Designing a nanobody against a DUF5348 domain-containing protein

The target is a DUF5348 domain-containing protein from Bacillaceae.

Target sequence: MNHQRKYLWYYKDYGCWIKVEGDYARAMNPGESFNLRLDKELSVPCHLKLAEQQLWYVEIGLNQVKLNLRMNEVYEIEN

Starting nanobody, numbered sequentially along its chain: EVQLVESGGGLVQTGDSLRLSCAASGSISSSDPMAWFRQAPGKQRELVARVIDEDDTAYADFAKVRFTISRDTAKQTVYLQMSSLRPEDTAVYYCAVIGPRRVYWGQGTQVTVSS

In silico complex, binder last:
């Protein structure tokens, strides 16, 4: 069975990012981990963070590189 | 309960344009995104575009240049304007409304682009 493609996008009413997978959608909490797809052949492990002033970002890898999430962007993610 | 009805699919030639429509029945929040997905034979369903309002849209990379999503909130209707169609755009196109806990899907409308 092919794995369903998963997406992460911002949901304004909750002020959070939601994970969308098939029929399922749910809010993502700070601290949750996933793989972020950067291009069609590259995914990186990261975890979701929320800083003060509603700044959402991910920390990538063991070196904890910070990447700010753009609220008008849709990201593809993996388990 | 939300129900979605897509229309506008069909058989077209390479280079043609096509406009898809999807009307939602039932009560949806204006904050719930509406979206188009597509599924080609033997492939996974993939996002094409989503819209919340006229200033808040997002597109998959393959769609950014050639496709435009729009929404008529009063009619609870989402549109996908497709331009410069190619055979690789051949797919069933699905309308969706994304709630905070589940996704509502339409039945899909077939788009076939011949050489």
């Amino acid at each position: 069975m092919n794995h369903q493609r998963k997406y992460l996008w911002y949901y304004k009413d909750y002020g959070c990012w939601i994970k969308v997978e098939g029929d399922y959608a749910r809010a993502m909490n700070p601290g949750e981990s996933f793989n972020l797809r950067l291009d069609k052949e590259l995914s990186v492990p990261c975890h979701l963070k929320l800083a003060e002033q509603q700044l959402w970002y991910v920390e990538i890898g063991l070196n904890q590189v910070k990447l700010n999430l753009r609220m008008n962007e849709v990201y593809e993610i993996e388990n | 309960e939300v129900q979605l009805v897509e229309s506008g699919g069909g058989l077209v030639q390479t280079g043609d344009s096509l406009r898809l429509s999807c009307a939602a029945s039932g009560s949806i929040s204006s904050s719930d995104p509406m979206a188009w997905f597509r599924q080609a034979p033997g492939k996974q369903r993939e996002l094409v575009a989503r819209v919340i309002d006229e200033d808040d849209t997002a597109y998959a990379d393959f769609a950014k240049v050639r496709f435009t999503i729009s929404r008529d909130t009063a009619k609870q209707t989402v549109y996908l304007q497709m331009s410069s169609l190619r055979p690789e755009d051949t797919a069933v196109y699905y309308c969706a409304v994304i709630g905070p806990r589940r996704v509502y899907w339409g039945q899909g409308t077939q788009v076939t682009v011949s050489s």

All structures and binding outcomes here are predictions from a modeled interface, not measurements.

Round 1. What happens when the nanobody takes P to F at position 100 and V to K at position 103, both in CDR3?

Prediction: The pair is expected to diminish binding, so the starting design remains the baseline. F100 meets target Y11 and Y14 as proline does, but K103 trades a backbone hydrogen bond with target D23 for a bond to G22. Binder R101 and W105 also lose hydrogen bonds, suggesting a disturbed loop.

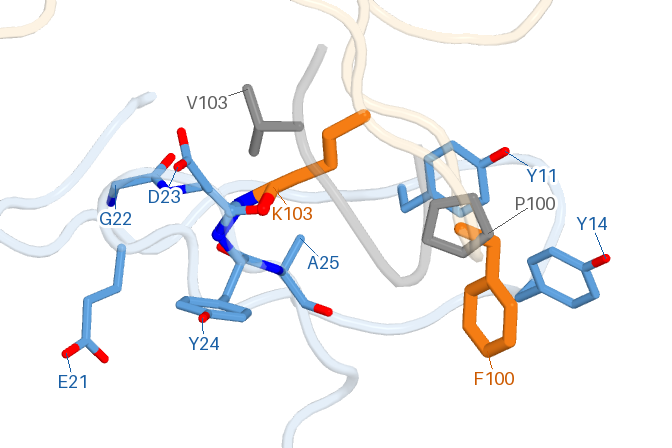
V to K at position 103 and P to F at position 100, old side chains gray and new ones orange, with target residues including Y11, Y14 and D23 in blue. Dashes in these pictures mark polar contacts in a single prediction; the text goes by what most predictions agree on, which may be fewer bonds.

Round 2. What follows from T to K at position 57 in CDR2 and R to S at position 101 in CDR3?

Prediction: Computed binding is about the same, and the baseline stays. Either residue at 57 only grazes target N72. S101 gives up the backbone hydrogen bond to target A25, with no evident net cost to the pair.

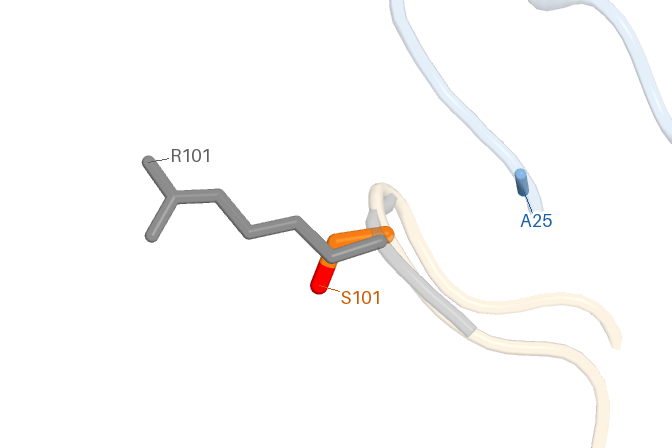
R to S at position 101, beside target A25.

Round 3. How does G to T at position 99 in CDR3 fare?

Prediction: This design is predicted to bind far more tightly and becomes the baseline. The contacts do not explain it: both residues merely brush target I18 and A25, and binder R101 loses its backbone bond to A25. Threonine is less flexible than glycine, so it may steady the loop.

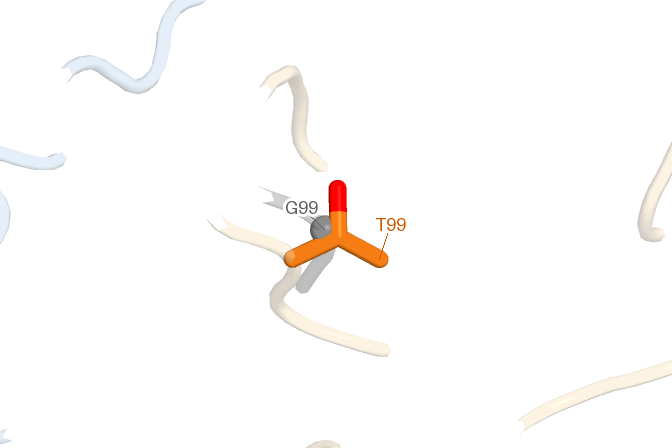
G to T at position 99, with no target residue near enough to be drawn.

Round 4. What about T to P at position 57 together with P to I at position 100?

Prediction: The calculation disfavors the pair, and neither is kept. Position 57 stays at the fringe of target N72. I100 reaches target I18 and A27 in addition to Y11 and Y14, and binder S31 settles against target D13, so these added contacts do not account for the decline.

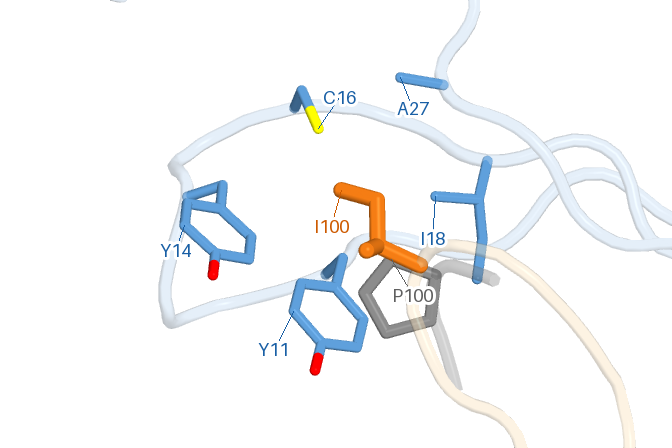
P to I at position 100, among target Y11, Y14, I18 and A27.

Round 5. What comes of E to D at position 54 in CDR2 and R to T at position 101?

Prediction: Modeled binding is essentially unchanged, so the baseline holds. Neither acidic side chain at 54 has a lasting partner on the target, and threonine at 101 skims target A25 just as arginine does.

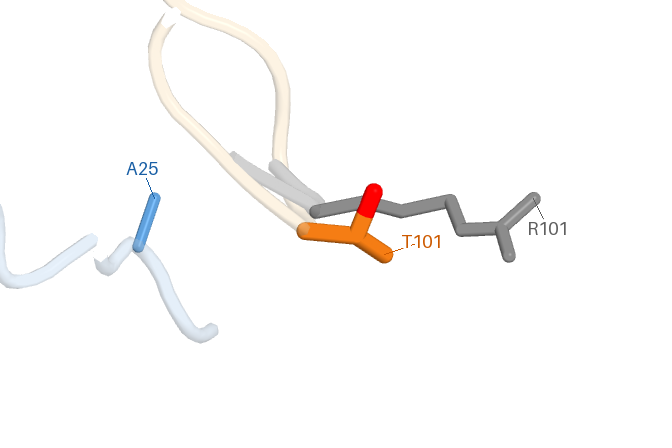
R to T at position 101, near target A25.

Round 6. How does the interface respond to R to Q at position 101?

Prediction: The calculation is indifferent, and R101 stays. Glutamine exchanges a faint contact with target A25 for a hydrogen bond to target Y14. Such a bond may gain little if water can satisfy the same groups.

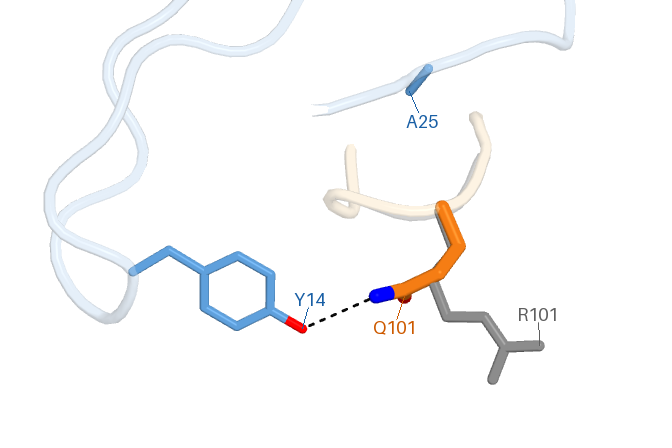
R to Q at position 101, with target Y14 and A25.

Round 7. What does R to T at position 101 do alone?

Prediction: The design is predicted to bind about as well as the baseline, which is retained. Both residues make only glancing contact with target A25, suggesting that arginine's length and charge contribute little here.

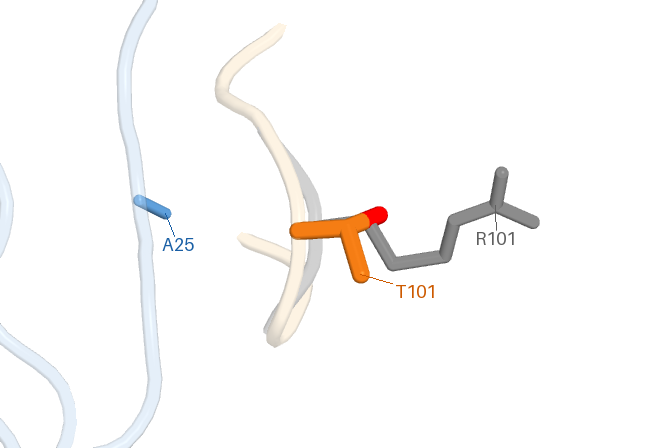
R to T at position 101, next to target A25.

Round 8. What is the effect of D to E at position 32 in CDR1 and V to I at position 103?

Prediction: The pair is strongly disfavored by the calculation and is dropped. In the baseline, binder D32 hydrogen bonds to target Y11, while V103 lies against target D23 and bonds to its backbone. The variant cannot be placed reliably, so its contacts are unknown. Each replacement adds just one carbon, which hints at a close fit at one or both sites.

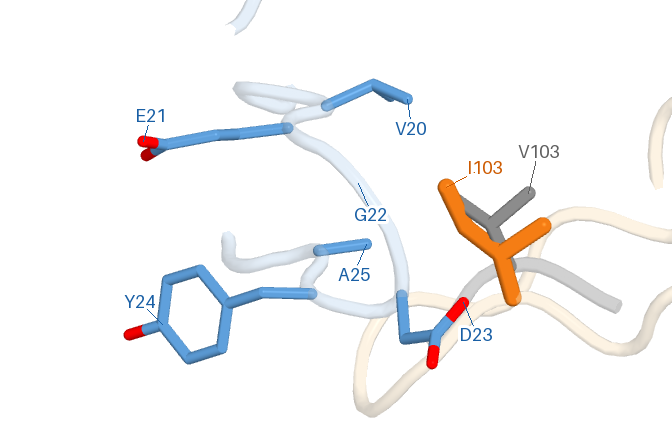
V to I at position 103, along the target stretch from V20 to A25.

Round 9. What does P to I at position 100 do by itself?

Prediction: It is predicted to diminish binding, so proline stays. Proline rests against both target Y11 and Y14, whereas isoleucine here keeps only Y14. Binder P33 loses contact with target W9 and binder R50 loses its bond to target N72, although binder D53 gains a salt bridge with target K12. Proline's ring may hold a loop shape that suits the wider interface.

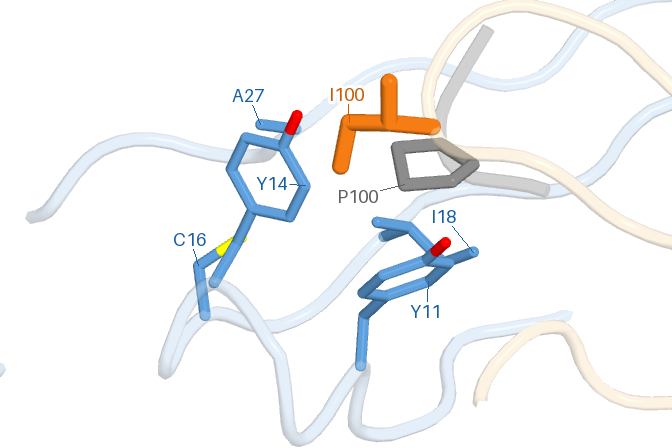
P to I at position 100, with target Y11, Y14, C16, I18 and A27.

Round 10. How does A to L at position 35 in CDR1 turn out?

Prediction: The variant is expected to bind much more weakly and is set aside. Alanine lightly touches target W9, and with leucine no dependable bound arrangement emerges. There may be too little room for a larger side chain beside the tryptophan.

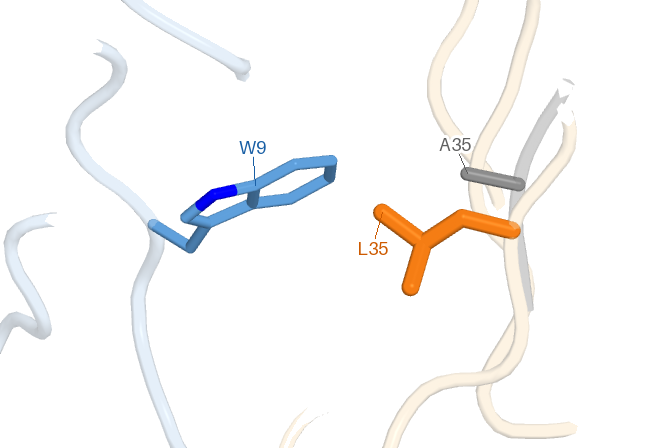
A to L at position 35, beside target W9.

Round 11. What happens with P to F at position 33 in CDR1 and R to L at position 102 in CDR3?

Prediction: The pair is predicted to boost binding, and both replacements enter the baseline. F33 keeps proline's contacts with target W9 and Y11. Where R102 only brushes target D23 and A25, L102 rests against target Y24, a suitable aromatic partner for a nonpolar side chain. Binder S31 also gains contact with target Y11 and D13, and binder A58 with target V74. Neither replacement can be credited alone.

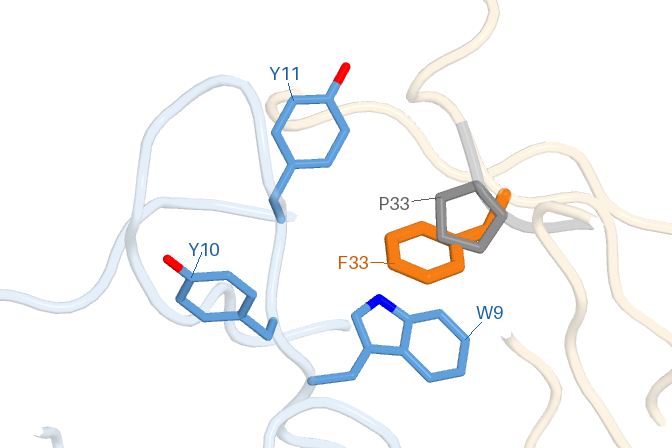
P to F at position 33, facing target W9, Y10 and Y11.

Round 12. On this baseline, what does R to T at position 101 do?

Prediction: Computed binding hardly moves, and arginine is kept. Both residues now form a backbone hydrogen bond with target A25. Because it uses main-chain atoms, that bond can survive a change of side chain.

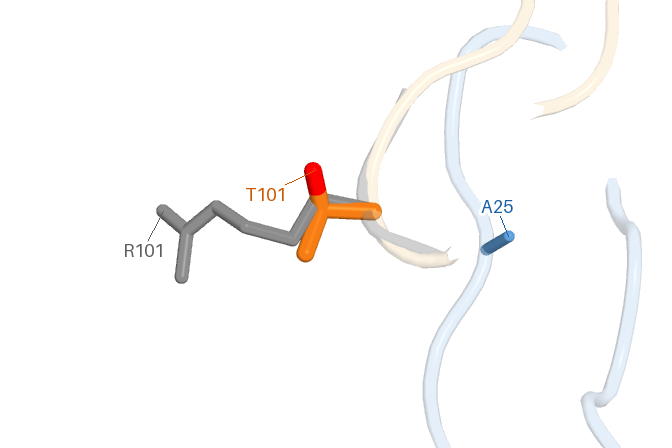
R to T at position 101, shown with target A25.

Round 13. What results from R to I at position 50 and A to I at position 58, both in CDR2?

Prediction: The calculation heavily disfavors them, leaving the baseline in place. I50 still meets target W9 and V74, and I58 adds target N72 to alanine's contacts with E73 and V74. Farther away, binder I98 loses target V20 and binder L102 loses target Y24. The branched side chains may shift how the nanobody sits.

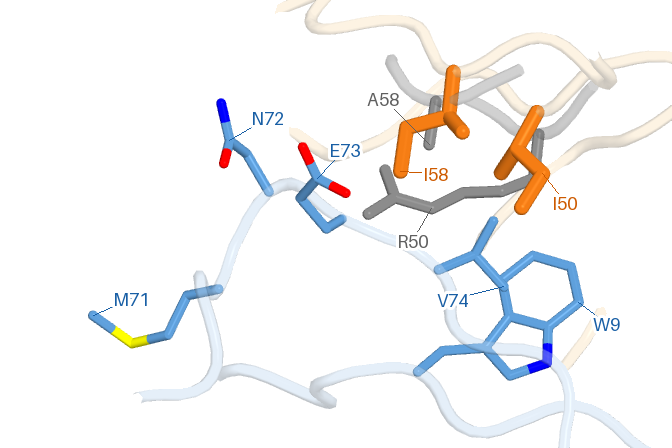
R to I at position 50 and A to I at position 58, with target W9 and M71 through V74.

Round 14. How do F to L at position 33 and P to S at position 100 fare?

Prediction: They are predicted to diminish binding sharply, and neither is adopted. L33 keeps target W9 but loses Y11. S100 retains both target Y11 and Y14 and adds a hydrogen bond to Y14. Losing proline's rigidity may outweigh that bond, though the two replacements cannot be separated.

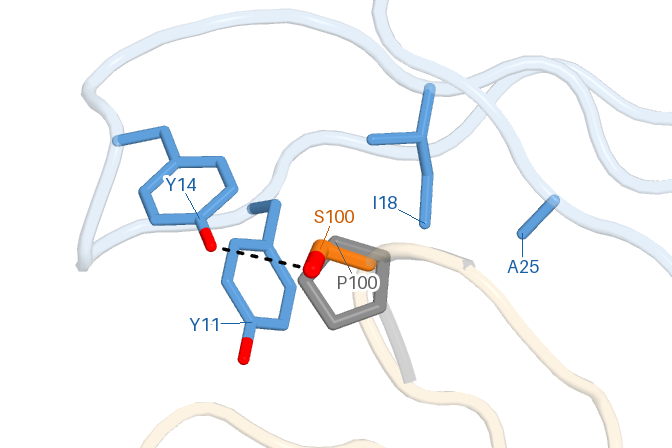
P to S at position 100, among target Y11, Y14, I18 and A25.

Round 15. What about F to A at position 33 with I to V at position 98 in CDR3?

Prediction: This pair is favored by the calculation and joins the baseline. A33 keeps target W9 but not Y11, while V98 preserves isoleucine's contacts with target W9 and V20. Binder S29 gains a hydrogen bond to target D13, and binder S31 gains one to that residue's backbone. The smaller side chains may let CDR1 settle closer, but their separate effects are unknown.

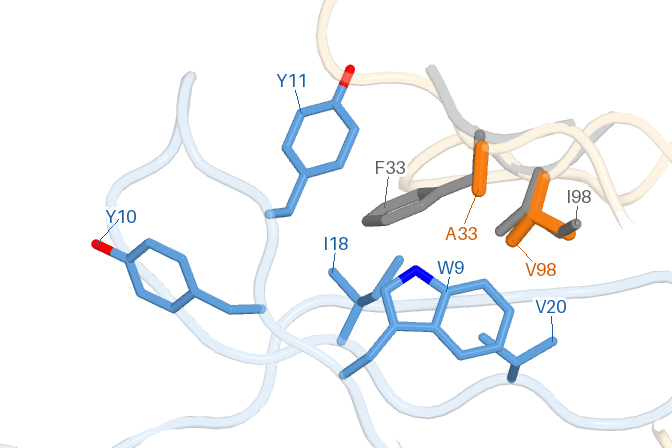
I to V at position 98 and F to A at position 33, with target W9, Y11 and V20.

Round 16. What follows from R to K at position 50 and V to A at position 98?

Prediction: The design is predicted to bind more weakly, so the baseline stands. Both new residues still touch target W9, but lysine lacks arginine's hydrogen bond to the target N72 backbone, and alanine no longer reaches target V20. New bonds from binder P100 and W105 to the target backbone apparently do not compensate.

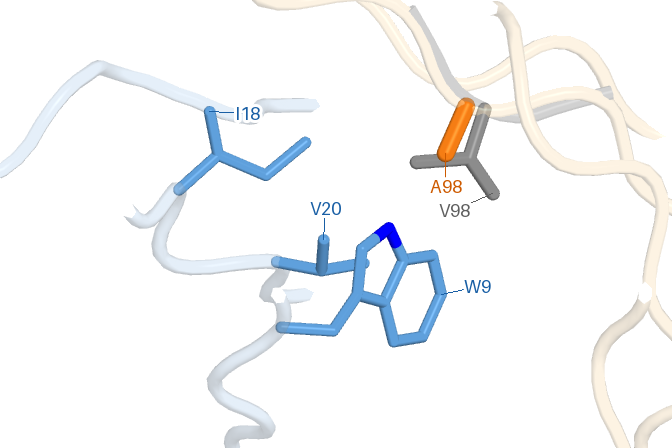
V to A at position 98, near target W9, I18 and V20.

Round 17. What does R to L at position 50 do?

Prediction: It is expected to diminish binding greatly and is not kept. Leucine touches target W9 and V74, but its side chain cannot hydrogen bond to the target N72 backbone. This single replacement suggests that nonpolar contact cannot substitute for arginine's long reach and charged tip.

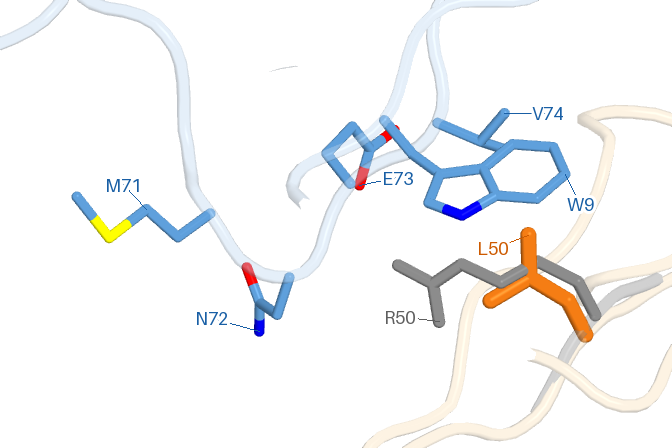
R to L at position 50, with target W9, N72 and V74.

The best design overall comes from round 15 and is predicted to bind far more tightly than the start, with a confidently modeled interface. It carries P to A at position 33, I to V at position 98, G to T at position 99 and R to L at position 102.

Final sequence: EVQLVESGGGLVQTGDSLRLSCAASGSISSSDAMAWFRQAPGKQRELVARVIDEDDTAYADFAKVRFTISRDTAKQTVYLQMSSLRPEDTAVYYCAVVTPRLVYWGQGTQVTVSS

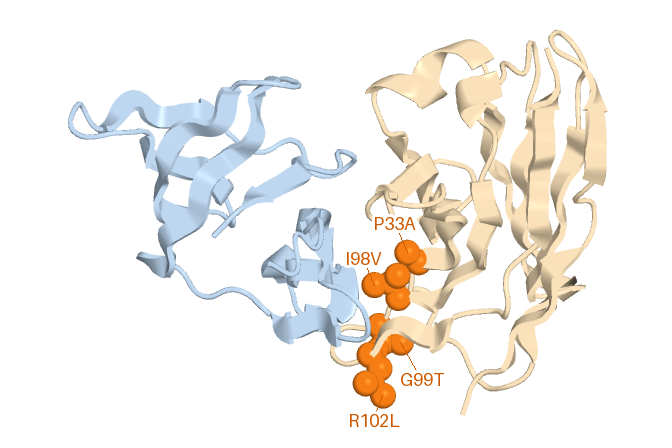
The final complex, with the target pale blue, the binder pale orange and side chains that differ from the start as orange spheres.

The predictions favor a binder that covers the target's aromatic residues with closely fitted side chains. Binder A33, R50 and V98 gather around target W9, P100 meets target Y11 and Y14, and L102 and V103 lie against target Y24. Threonine over glycine at 99 is the clearest single gain, and single replacements also support arginine at 50, proline at 100 and a small residue at 35. Support for compact A33 and nonpolar V98 and L102 comes only from pairs.

Polar contacts surround this patch: binder S29 and S31 bond to target D13, D32 to target Y11, and the CDR3 backbone to target D23 and A25. In the framework, F37 and L47 meet target Y7 and E46 pairs with target R5, though these positions go untested. The side chain at binder 101 appears to matter little.

The calculations advise against bulk at 35, nonpolar substitutes for R50 and giving up P100. They also disfavor the pairs that enlarge D32 or V103, or that shrink position 98 to alanine. An extra contact or hydrogen bond alone is no assurance of tighter predicted binding.